User: The target is a glycoside hydrolase from Salinicola: MLLLLLAGCSTQKAIVTRDDGPAIDGNNLSIDRILVMSAAKDALGTPYRWGGTTPSGYDCSGLVQMAYGKIGISLPRTSNEQFHALDEIDVARPGDLLFFGSGSHATHVGIYMGDRRMIHAPGNGRTVSVSSLDVRYWRKHYLGAAAPAN

The starting design is an 89-residue minibinder: SELERQYREERRHYQRLSNAYAALINAAVLAEEGSPAGAAEVIRLMGGKPPTEEEVDRRVAELVEQLQIAEERLAELARQIAALERQQQ

Predicted structure:
Amino acid sequence: MLLLLLAGCSTQKAIVTRDDGPAIDGNNLSIDRILVMSAAKDALGTPYRWGGTTPSGYDCSGLVQMAYGKIGISLPRTSNEQFHALDEIDVARPGDLLFFGSGSHATHVGIYMGDRRMIHAPGNGRTVSVSSLDVRYWRKHYLGAAAPAN
Amino acid sequence: SELERQYREERRHYQRLSNAYAALINAAVLAEEGSPAGAAEVIRLMGGKPPTEEEVDRRVAELVEQLQIAEERLAELARQIAALERQQQ
Repeated sequence: MLLLLLAGCSTQKAIVTRDDGPAIDGNNLSIDRILVMSAAKDALGTPYRWGGTTPSGYDCSGLVQMAYGKIGISLPRTSNEQFHALDEIDVARPGDLLFFGSGSHATHVGIYMGDRRMIHAPGNGRTVSVSSLDVRYWRKHYLGAAAPAN
Repeated sequence: SELERQYREERRHYQRLSNAYAALINAAVLAEEGSPAGAAEVIRLMGGKPPTEEEVDRRVAELVEQLQIAEERLAELARQIAALERQQQ
């Protein structure tokens, strides 16, 4: 129904990001954010595995747990628990978490790496990889961002 | 116990839903990026006929709703198991 669609489309939330300007080339990110991003980059190519939290395979929230575990931050096991345990932020910066799903239920999470890209474990049959945030499905299903690191 | 068996069954159901959701999203993203294999996989996952964008979005929403229901059932079963274990102490 048109009225329900307009109410349900009370605006698709935009994925708003901010990379540090000229100083982002190493000087404005906290050490914690650099370590999280480094851990995520080191996991590139690791197979997706449902329930996975180790280098033998990760799922989306398991990758996040591994990366933030490197800086001593313990996050809940599932993407939806992570989404609801953290305060939402309006602007994502490198190292922040990006959540996707429907309504208020997150089914996917990735780590923003700058330049409108995220690292995530996309799904069965794939590996930890980089995806563009300008892809329609990420834009349409975006729920919000969170900053577990300072 | 019977609750633990129900929990394992519901966990397998949740796993199947989670895999279905991830497969559809991954295929749809690849299709948007121009992958012929991604486009073919979207068609397969949607029942063998090329779907509209709205049909895929509706299917995604259905899967998310089913995931939420399964998560709520798993949480309830876990609470019941914990309560039973306390009574048996």

Where do they meet?

Expert: The binder's first helix runs past the target's Trp50, Thr107, Arg126 and the stretch from Val135 to Trp138. Its third helix meets the target around Ser102, His105 and Thr107, and from Arg136 to His141. All structures and binding effects here are computed, with no binder made or tested.

User: How does the mutation I25S fare?

Expert: It ranks far better and becomes the parent sequence. In the first helix, Ile25 rests against the target's Trp138, whereas serine sits against Tyr137 and hydrogen-bonds to it. Binder Asp57 also trades a salt bridge with target Lys140 for a hydrogen bond to His141. A smaller side chain probably fits better beside these aromatic rings.

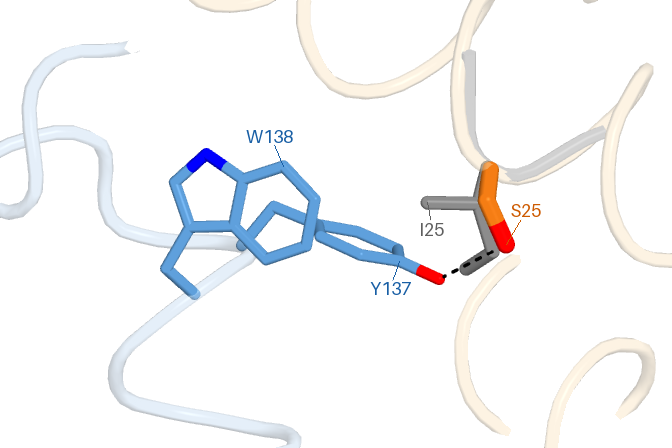
I25S beside Tyr137 and Trp138, with the old side chain gray, the new one orange and target residues blue. Here and below, any dashes link polar atoms that lie close in one sampled model; some don't hold up in repeat predictions, and the text doesn't count them.

User: What about N26Q/V29W?

Expert: This candidate scores far below the parent sequence. Binder Asn26 normally hydrogen-bonds to the backbone of target Pro122, while Val29 nestles against Tyr137 and Trp138. The larger replacements may crowd the first helix, but the complex cannot be modelled reliably.

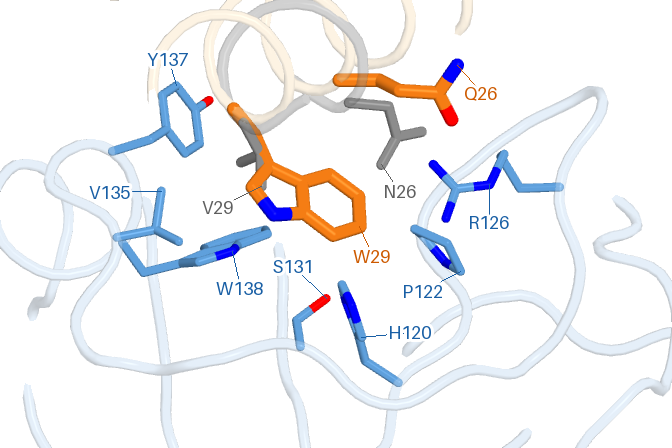
N26Q/V29W with target residues including Pro122, Tyr137 and Trp138.

User: And E33D/E53P?

Expert: It is predicted to bind far worse. The shorter Asp33 hardly reaches target Val135, and Pro53 gives up a salt bridge to target Arg136. Binder Ser25 also loses its hydrogen bond. Proline may disturb the third helix, though the two effects are not separated.

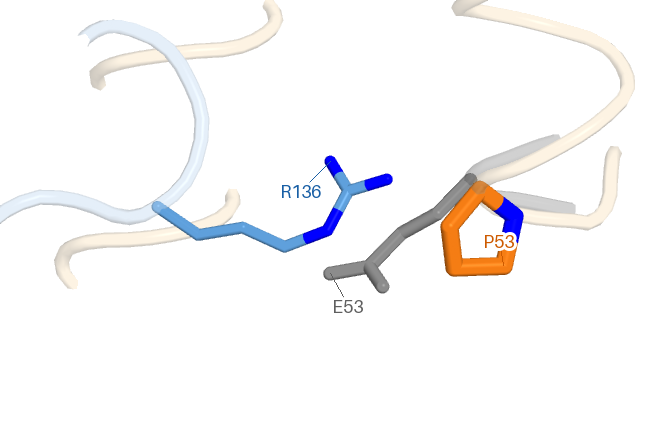
E53P beside target Arg136.

User: What does A28I/L30F do?

Expert: It ranks worse. In the first helix, Ile28 touches target Tyr137 as alanine does, and Phe30 leans on Arg126, which leucine only grazes. The hydrogen bond to Tyr137 passes from binder Ser25 to Tyr21, and salt bridges rearrange, suggesting that the added bulk shifts the binder.

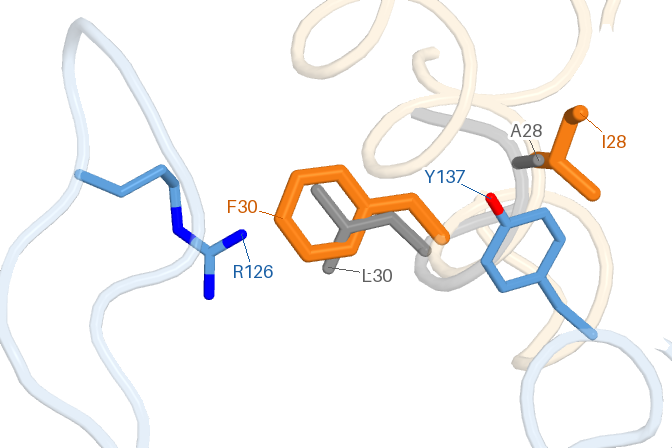
A28I/L30F near target Arg126 and Tyr137.

User: How about Q15G/Y21F?

Expert: By the model, this candidate is far less likely to bind. Gly15 loses glutamine's contact with target Trp50, as does binder Arg11. Phe21 still touches target Thr107 but lacks the hydroxyl to hydrogen-bond with it. Glycine may also loosen the first helix, where Ser25 and Asn26 lose contacts.

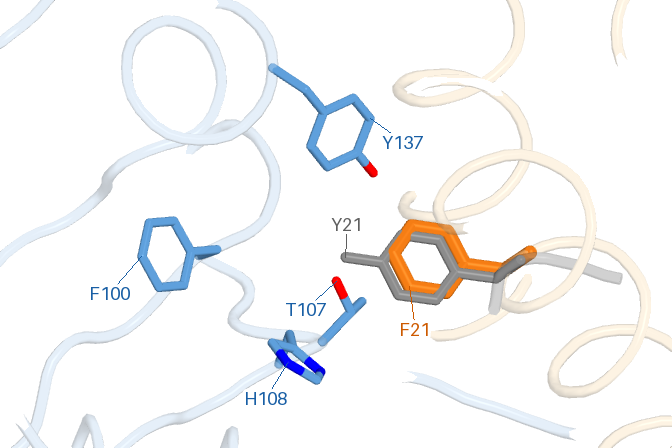
Y21F among target Phe100, Thr107, His108 and Tyr137.

User: What happens with S25V/A61D?

Expert: The pair scores far below the parent sequence. Val25 touches target Tyr137 and Trp138 but cannot make serine's hydrogen bond, and binder Ala28 and Val60 lose contact with Tyr137 and His141, respectively. In the third helix, Asp61 gains a hydrogen bond to target Ser102, which alanine scarcely reaches. Valine's branched bulk is a plausible cause, though Asp61 may contribute.

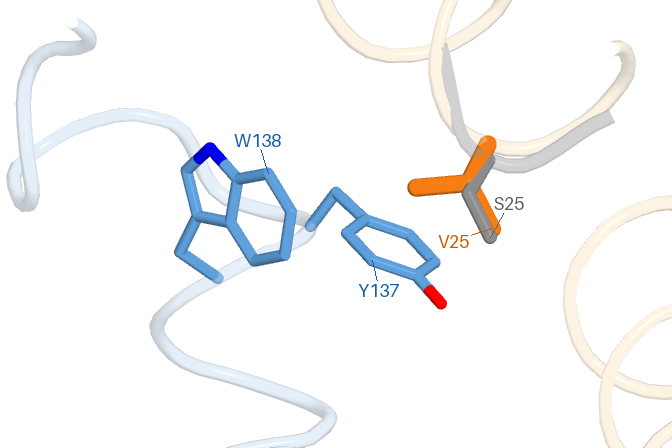
S25V beside target Tyr137 and Trp138.

User: And L67G?

Expert: It ranks far worse. Leucine in the third helix covers target Thr107, while glycine makes no lasting contact, and binder Ser25's hydrogen bond disappears too. Lost packing and a more flexible helix could both matter.

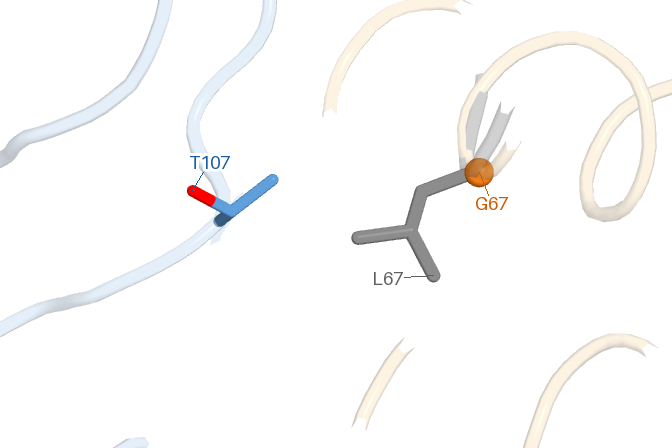
L67G beside target Thr107.

User: How does E33Q/Q68R compare?

Expert: It is predicted to bind better, and both mutations enter the parent sequence. Gln33 keeps the contact with target Val135, Arg68 keeps the one with His105, and binder Val60 now reaches Tyr137. The binder becomes less negative, but such similar contacts do not clearly explain the gain.

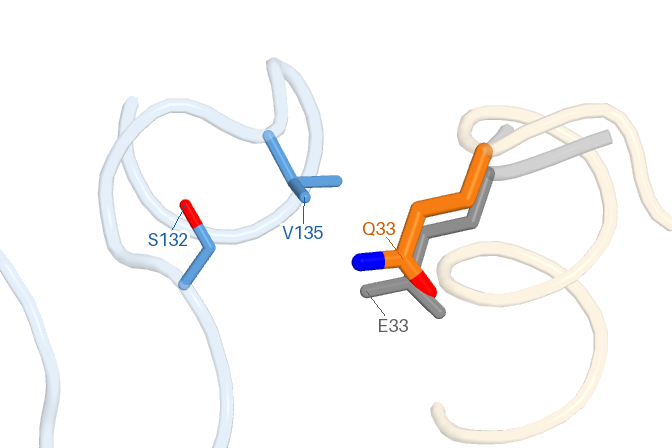
E33Q near target Ser132 and Val135.

User: What about A22H?

Expert: It ranks about level, so it is not kept. Ala22 in the first helix only brushes target Pro122 and Gly123. Histidine lies against Gly123 and hydrogen-bonds to His108, perhaps just repaying the cost of taking a polar ring out of water.

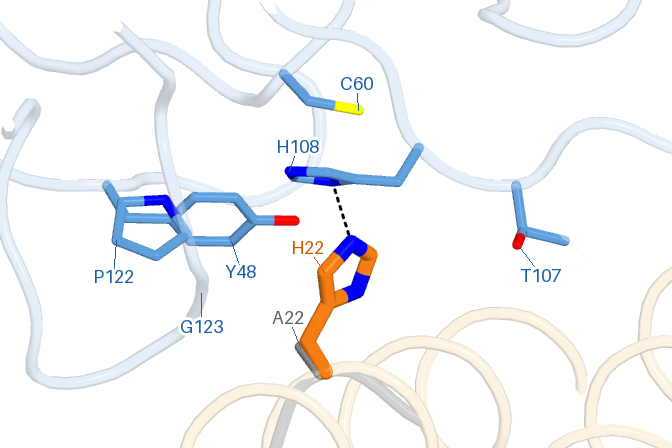
A22H with target residues including His108, Pro122 and Gly123.

User: And Y21Q?

Expert: Predicted binding is essentially unchanged, and Tyr21 stays. Glutamine preserves the hydrogen bond to target Thr107 without the ring's packing, which suggests that the ring is dispensable.

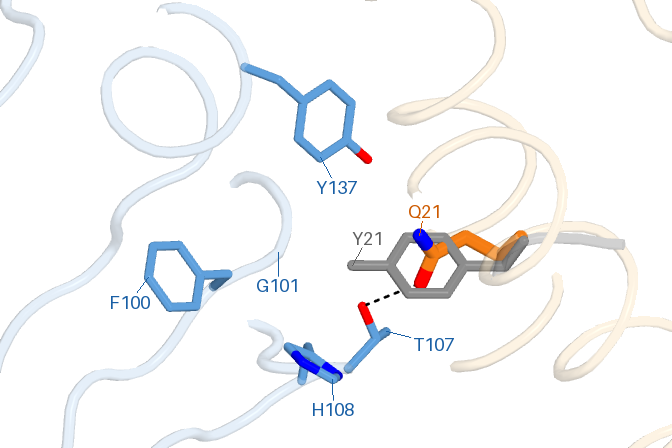
Y21Q with target residues including Phe100, Thr107 and His108.

User: What does N26R do?

Expert: It makes binding far less likely, by the model. Asn26 fits against target Pro122 and bonds to its backbone, while the arginine candidate has no trustworthy placement. Along with the earlier glutamine pair, this suggests that the loop favors a short polar partner.

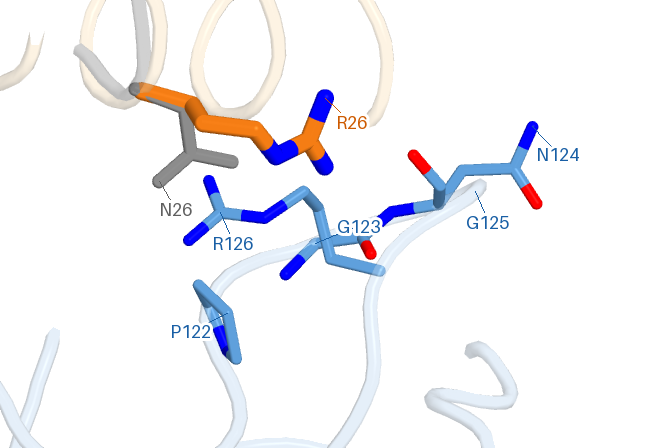
N26R laid onto the parent sequence's pose, beside target Pro122 through Arg126.

User: How does E53F fare?

Expert: It scores about the same and is set aside. Phenylalanine still lies against target Arg136 but forms no salt bridge, so that charge pair seems to contribute little.

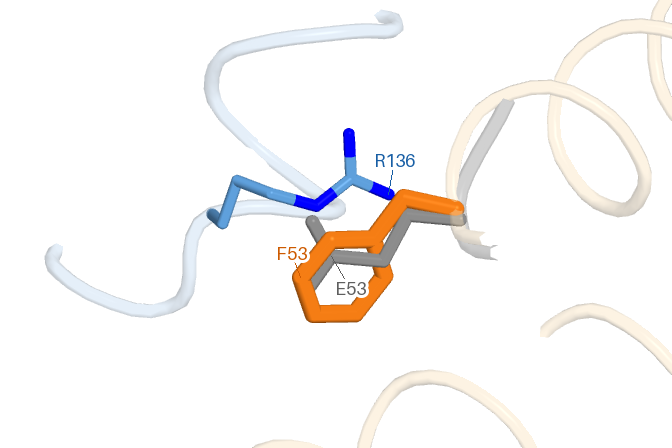
E53F beside target Arg136.

User: What about V64Q/R68E?

Expert: This candidate is predicted to bind far worse. In the third helix, Val64 sits among target Gly101, Ser102, His105 and Thr107, with Arg68 against His105. A longer polar residue may not fit valine's niche, and the charge reversal may hurt, but the modelled arrangement is too uncertain to tell.

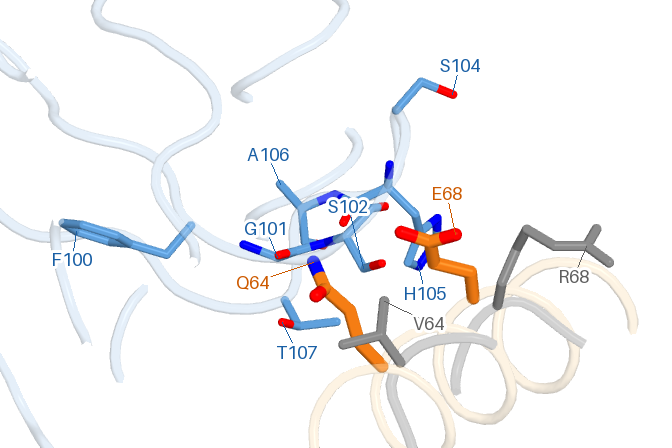
V64Q/R68E laid onto the parent sequence's pose, near target residues including Gly101, Ser102, His105 and Thr107.

User: And L30D/L67I?

Expert: It scores above the parent sequence and replaces it. Leu30 has no stable partner, whereas Asp30 forms a salt bridge with target Arg126. Ile67 covers Thr107 as leucine does. The new charge pair is the likelier explanation, although neither mutation appears alone.

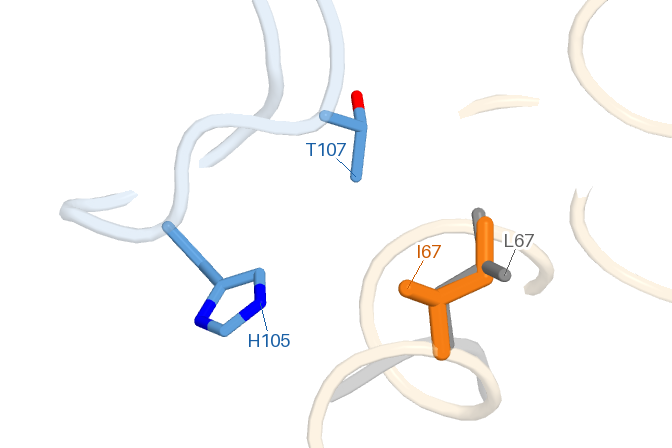
L67I near target His105 and Thr107.

User: What happens with Q15W/E32D?

Expert: The ranking hardly moves, and neither is kept. Trp15 takes over glutamine's contact with target Trp50. Asp32 still touches target Val135 and Arg136 and bonds to Tyr137's backbone, but loses glutamate's salt bridge and backbone hydrogen bond with Arg136. Both changes may be tolerated, or they may offset each other.

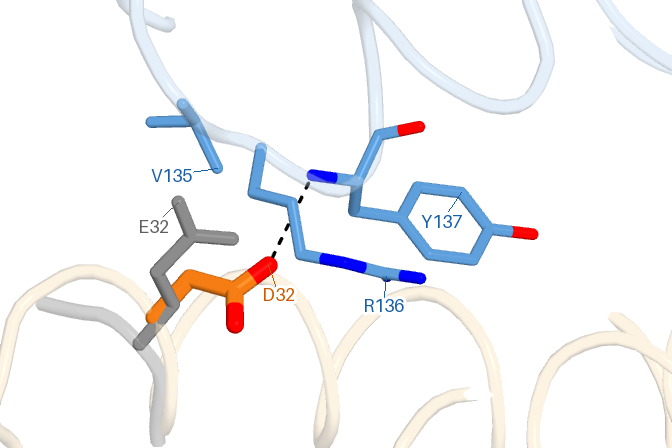
E32D beside target Val135, Arg136 and Tyr137.

User: How about S25A/D57Q?

Expert: It is predicted to bind about equally well, so the parent sequence stands. Ala25 touches target Tyr137 without a hydrogen bond. Gln57 gives up aspartate's salt bridge to Lys140 and hydrogen bond to His141. Small size therefore seems more important than the hydroxyl at binder position 25.

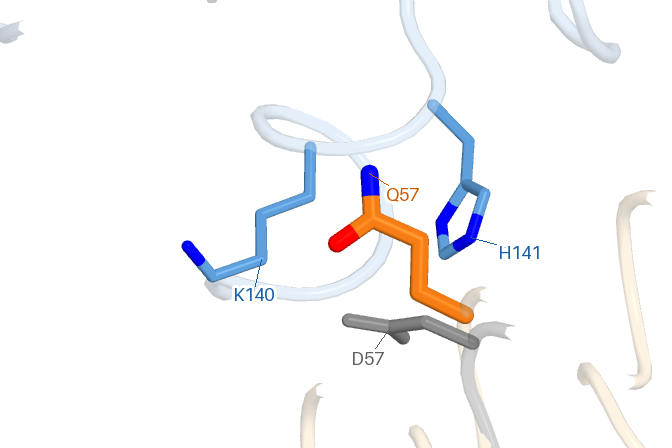
D57Q beside target Lys140 and His141.

User: Which candidate ranks best overall?

Expert: The one carrying I25S/L30D/E33Q/L67I/Q68R, which ranks far better than the start and has a confidently predicted interface: SELERQYREERRHYQRLSNAYAALSNAAVDAEQGSPAGAAEVIRLMGGKPPTEEEVDRRVAELVEQIRIAEERLAELARQIAALERQQQ

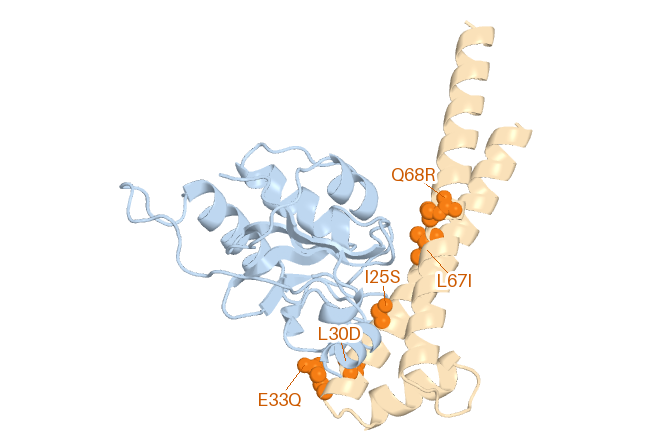
The whole complex, with the target pale blue, the binder pale orange and side chains that differ from the start as orange spheres.

User: What does this target want from a binder?

Expert: On the binder's first helix, the predictions favor a small residue at 25 against target Tyr137, asparagine at 26 for the Pro122 backbone, and a hydrogen-bonding side chain at 21 for Thr107. Paired mutations also point, less firmly, to compact residues at 28 and 29, aspartate at 30 facing Arg126, and a side chain at 15 that reaches Trp50.

On the third helix, they favor valine at 64 and leucine or isoleucine at 67, both over target Thr107. Binder Arg68 against His105 is favored together with Gln33 against Val135. The salt bridges from binder positions 53 and 57 appear replaceable.

The predictions argue against extra bulk at 25, long side chains at 26 and glycine at 67. Glycine at 15, tryptophan at 29, proline at 53, and glutamine at 64 with glutamate at 68 are also suspect, though each is seen only in combination.